The target is a DUF3168 domain-containing protein: MTNNSGPIAAARADLADILTRITSIPVLTSIPERLAPPCVVITEGTPLCNADENAHGAVTVRLSITVAVAPTTNALSVARLDSAVDSIVVGMVKEGMFAAVDAYQTIKGADGQAYLAAPITTTIHYTIEKD

The starting binder is a nanobody, numbered sequentially along its chain: QVKLEESGGGLVQAGGSLRLSCAASERPFGMFQMAWFRQAPGAEREFVAVISLASGYTYYADSVKGRFTISRDNAKVTVYLQMNNLKREDTAVYFCAVPKSYRFDLGPEDVDYWGQGTQVTVSS

Every structure here, like every gain, loss or tie in binding, is computed rather than measured.

Does p.Val111Ile cost us anything in binding to the target? No, predicted binding holds. Neither side chain makes a lasting target contact from this CDR3 position, and the starting design stays the best so far.

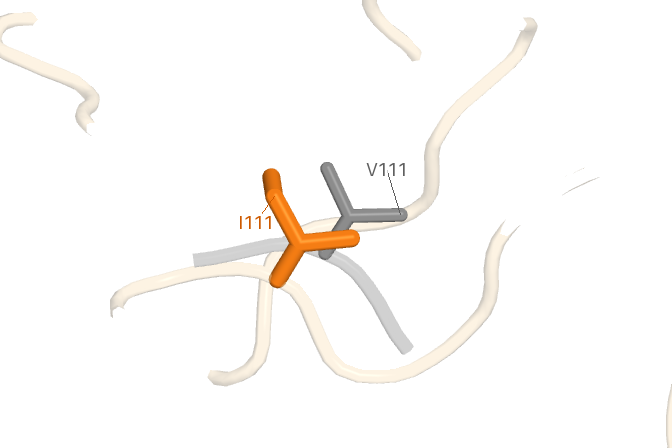
p.Val111Ile, with the old side chain gray and the new one orange; target residues, blue in close-ups, are too distant to appear. Throughout, dashed lines are the polar contacts of just the one model drawn; the text follows the consensus of the predictions, so the two can differ.

Is p.Phe32Leu/p.Thr58Ala/p.Ser101Arg beneficial, detrimental or neutral? Strongly detrimental, by prediction. Before the changes, binder Phe32 in CDR1 rests against target Asp17, Ile18, Arg21 and Glu95, while binder Thr58 and Ser101 graze target Glu129 and Glu95, respectively. The variant cannot be placed reliably on the target, and no single change can be blamed.

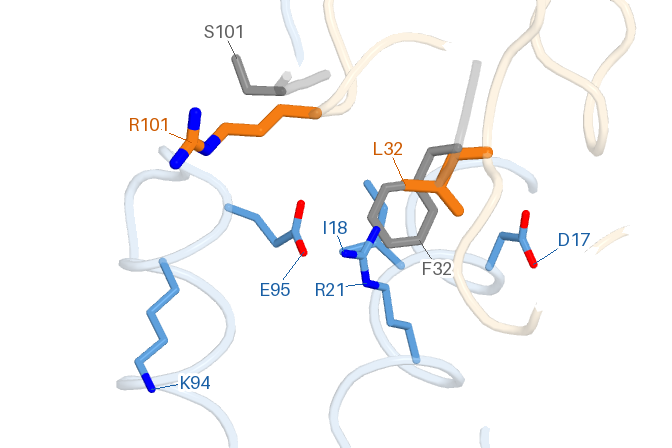
p.Phe32Leu and p.Ser101Arg with target Asp17, Ile18, Arg21 and Glu95.

Is the p.Phe32Gly/p.Ala54Gly/p.Val111Ile variant likely to gain or lose affinity? It is predicted to gain, and all three changes carry forward. Binder Gly32 gives up the ring's packing and only brushes target Glu95. In CDR2, Ala54 leaned on target Asp17, whereas Gly54 skims Asp14 and Asp17. Binder Ile111 still has no steady contact. Smaller residues may relieve crowding against the target's helices, though this step cannot apportion credit.

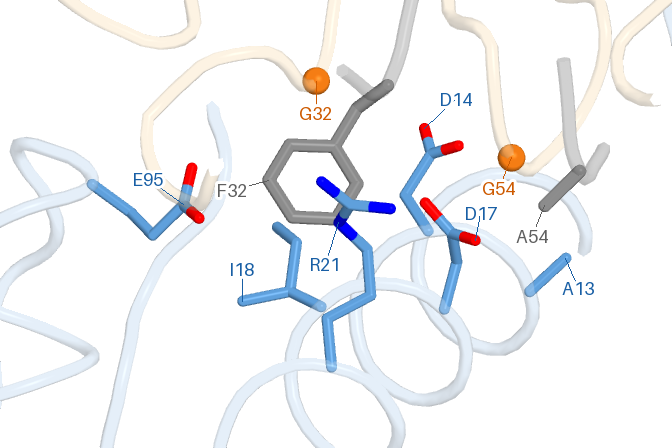
p.Phe32Gly and p.Ala54Gly with target Asp14, Asp17, Ile18, Arg21 and Glu95.

Does p.Arg27Trp cost us any binding? No, the modelled binding is about level, and Arg27 stays. This CDR1 arginine forms a salt bridge with target Asp17 but also lies against the like-charged Arg21. Tryptophan keeps only the packing on Arg21, so losing an attraction and a repulsion together may even out.

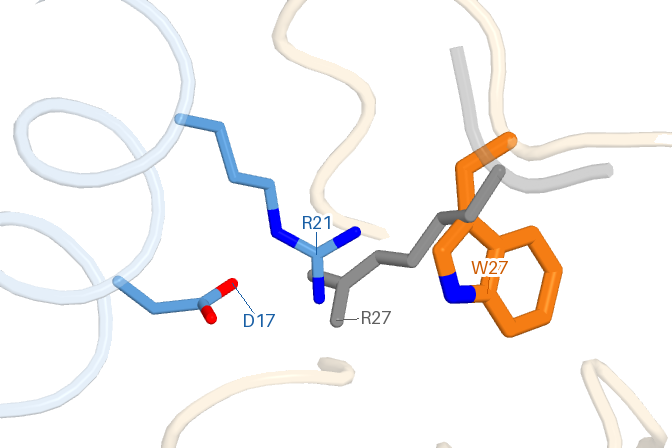
p.Arg27Trp with target Asp17 and Arg21.

Which word fits p.Gly30Asp/p.Tyr57Leu/p.Tyr59Ser: beneficial, detrimental or neutral? Detrimental, with a large predicted loss. Binder Gly30 had a backbone hydrogen bond to target Glu95. In CDR2, Tyr57 covered target Asn4, Ala10 and Tyr126 and hydrogen-bonded to the Thr127 backbone, while its neighbor Tyr59 lay on target Thr127 and Glu129. No dependable binding arrangement emerges afterward. Removing two rings is a plausible cause, but the changes are not separated here.

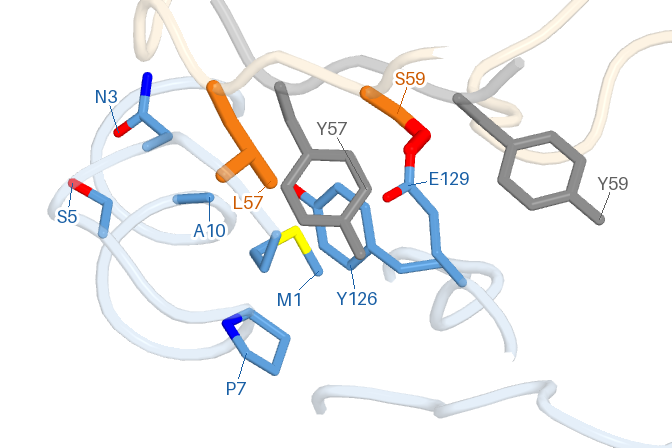
p.Tyr57Leu and p.Tyr59Ser with target Pro7, Ala10, Tyr126 and Glu129.

Should p.Gly54Lys/p.Lys100Asn/p.Asp105Leu gain or lose affinity? It is expected to lose heavily. The original binder residues make only glancing contacts: Gly54 with target Asp14 and Asp17, and CDR3's Lys100 and Asp105 with target Glu95 and Thr127, respectively. Lysine near two aspartates looks attractive, yet the variant's placement is uncertain. It may lack room, or the CDR3 changes may be responsible.

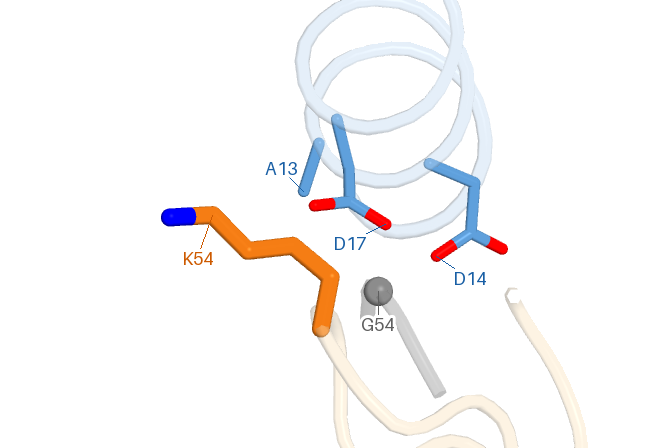
p.Gly54Lys with target Ala13, Asp14 and Asp17.

Does p.Gly54Tyr cost us anything in binding? Yes, a great deal of predicted binding is lost. Binder Gly54 just reaches target Asp14 and Asp17, and with tyrosine there no convincing complex forms. Since alanine and glycine both fit, the likely reason is too little space beside this target helix.

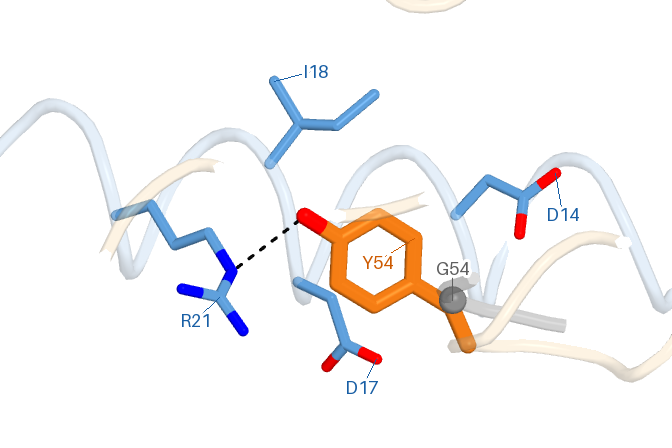
p.Gly54Tyr with target Asp14, Asp17, Ile18 and Arg21.

Would you call p.Pro28Thr beneficial, detrimental or neutral? Beneficial in the prediction, and it joins the best design so far. Binder Pro28 had a backbone hydrogen bond to target Arg21, whereas Thr28 only skims Arg21 and Glu95. Binder Arg27 also loses its backbone bond to Arg21. The contacts do not explain the gain, though removing proline may let CDR1 settle more comfortably.

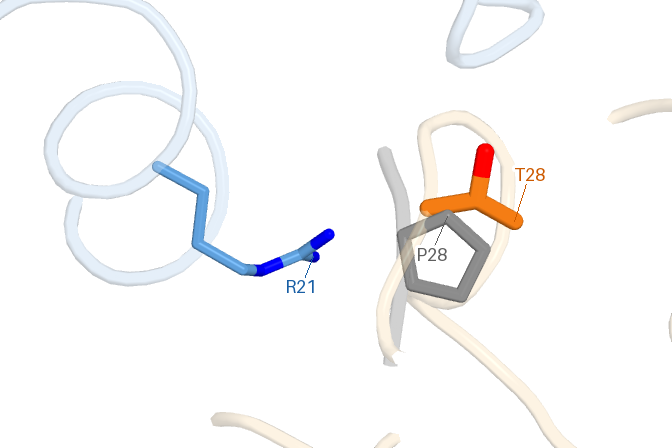
p.Pro28Thr with target Arg21.

Is p.Gly32Phe likely to raise or lower affinity? The predicted affinity falls, so Gly32 stays. Where glycine grazed target Arg21 and Glu95, the restored ring presses on both and on Ile18. Meanwhile, binder Tyr102 in CDR3 loses its own packing on Ile18. The two rings may compete for space, and this isolated reversal supports glycine over phenylalanine at position 32.

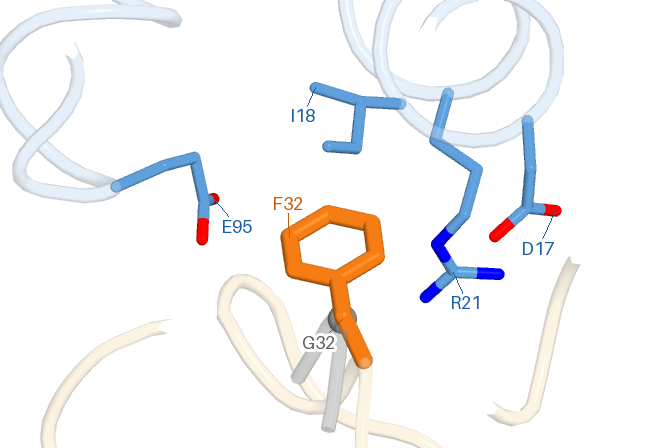
p.Gly32Phe with target Asp17, Ile18, Arg21 and Glu95.

Is there a binding cost to p.Gly30Glu? No, computed binding is much the same, and Gly30 is kept. The glycine's backbone hydrogen bond to target Glu95 goes, as does the salt bridge from binder Arg27 to target Asp17. Glu30 hardly engages the target, but new backbone bonds may compensate: binder Met31 to target Arg21 and Glu95, and binder Gly32 to Glu95.

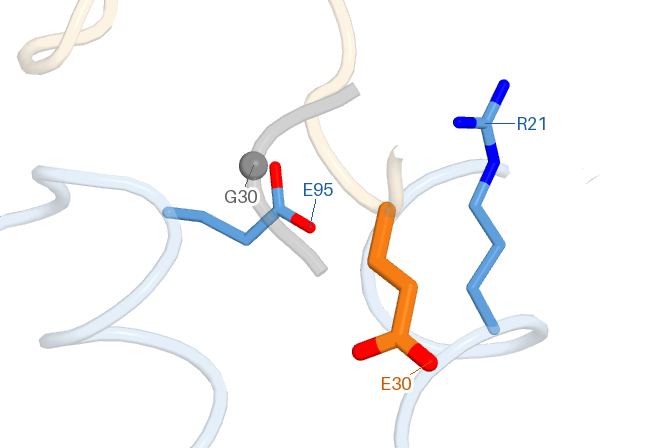
p.Gly30Glu with target Arg21 and Glu95, the old binder laid onto the new pose.

Does p.Gln33Leu count as beneficial, detrimental or neutral? It is predicted to be beneficial, and Leu33 enters the best design so far. Neither residue makes steady target contact from this CDR1 position, but binder Tyr102 gains a backbone-to-backbone hydrogen bond with target Gly96. The effect is presumably indirect, perhaps through hydrophobic support for CDR3.

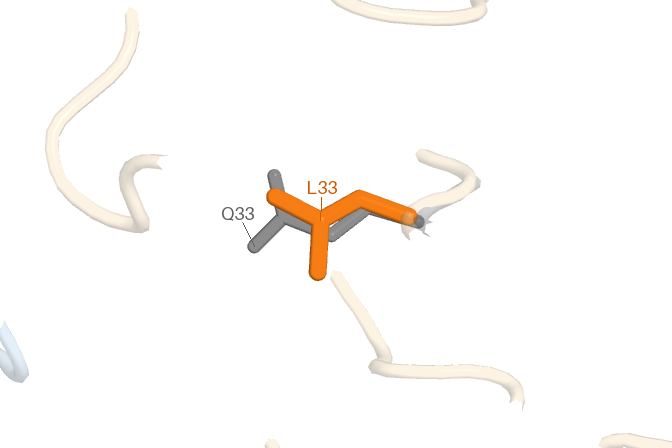
p.Gln33Leu, with no target residue near enough to draw.

Will the p.Tyr59Leu variant probably gain or lose affinity? It is modelled to lose affinity. Binder Leu59 meets the same target residues as tyrosine, Thr127 and Glu129, so the contacts alone do not account for the drop. A broad, flat ring may cover the end of this target strand better than a branched chain.

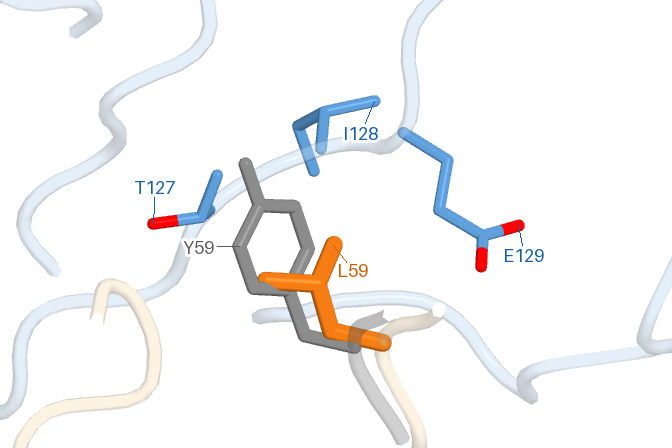
p.Tyr59Leu with target Thr127, Ile128 and Glu129.

Do we give up any binding with p.Tyr102Phe? No, binding is predicted to hold, and Tyr102 remains. Both binder rings sit against target Asp14, Ile18, Met97 and Ile124. Phenylalanine lacks the hydrogen bond to Asp14, and the backbone bond with target Gly96 also disappears. Filling this largely hydrophobic patch therefore seems more important than either bond.

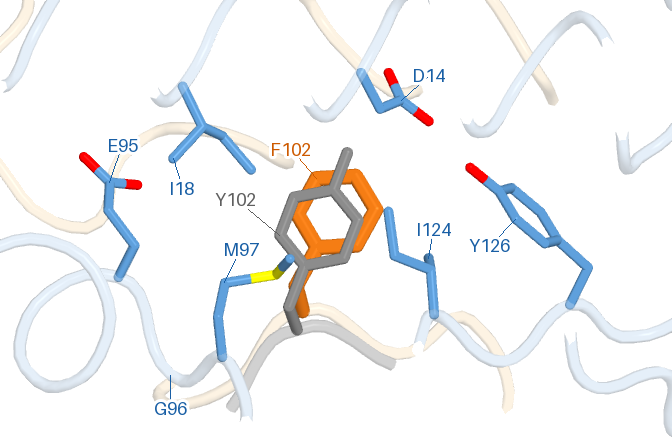
p.Tyr102Phe with target Asp14, Ile18, Gly96, Met97 and Ile124.

Is p.Gly56Gln best described as beneficial, detrimental or neutral? Detrimental, and severely so in the prediction. Binder Gly56 makes only faint contact with target Asn4, and the glutamine variant has no trustworthy position on the target. CDR2 may need glycine's small size or backbone freedom here.

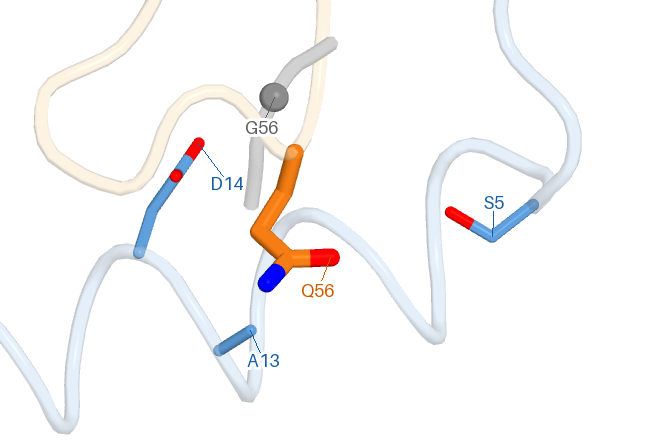
p.Gly56Gln with target Ser5, Ala13 and Asp14.

Is p.Tyr59Gln likely to gain or lose affinity? A large loss is predicted, greater than with leucine. Binder Gln59 still lies against target Thr127 and Glu129, as tyrosine does. Because the partners are unchanged, the explanation is an inference: this surface seems to prefer an aromatic ring, and to accept a flexible polar chain less readily than a hydrophobic one.

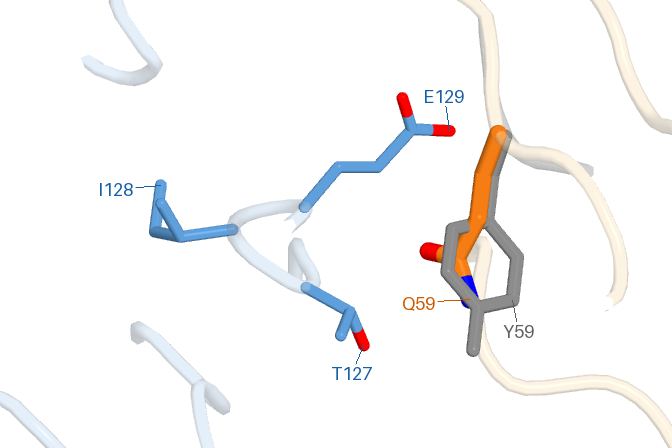
p.Tyr59Gln with target Thr127, Ile128 and Glu129.

The best design overall carries p.Pro28Thr/p.Phe32Gly/p.Gln33Leu/p.Ala54Gly/p.Val111Ile and is predicted to bind far better than the start, with a confidently modelled interface: QVKLEESGGGLVQAGGSLRLSCAASERTFGMGLMAWFRQAPGAEREFVAVISLGSGYTYYADSVKGRFTISRDNAKVTVYLQMNNLKREDTAVYFCAVPKSYRFDLGPEDIDYWGQGTQVTVSS

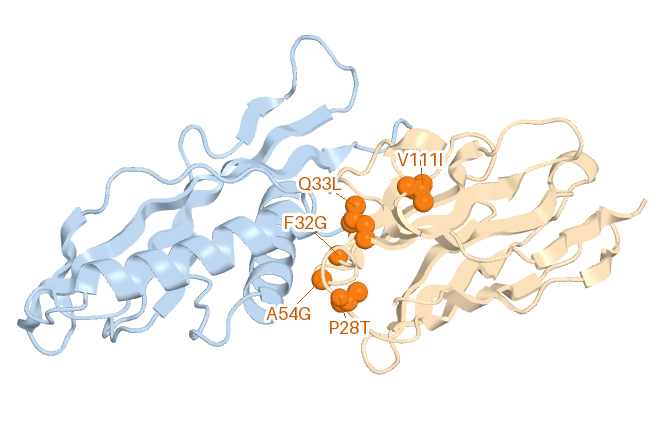
The final complex, with the target pale blue, the binder pale orange and side chains that differ from the start as orange spheres.

For this target, the predictions favor aromatic rings at the main packing sites: binder Tyr59 over target Thr127 and Glu129, and tyrosine or phenylalanine at binder position 102 against target Ile18, Met97 and Ile124. Binder Tyr57 and Phe104 also cover target Tyr126, although neither is tested alone. Polar contacts, likewise untested, complete the interface, with binder Ser52 and Ser55 bonding to target Asp14, and binder Lys65 pairing with target Glu129.

Elsewhere on the binder, the predictions favor glycine at 32 and 56, a very small residue at 54, threonine over proline at 28 and leucine over glutamine at 33. Positions 27, 30 and 111 tolerate the single changes tried. They argue against bulk at 32, 54 or 56, and against trading away the ring at 59.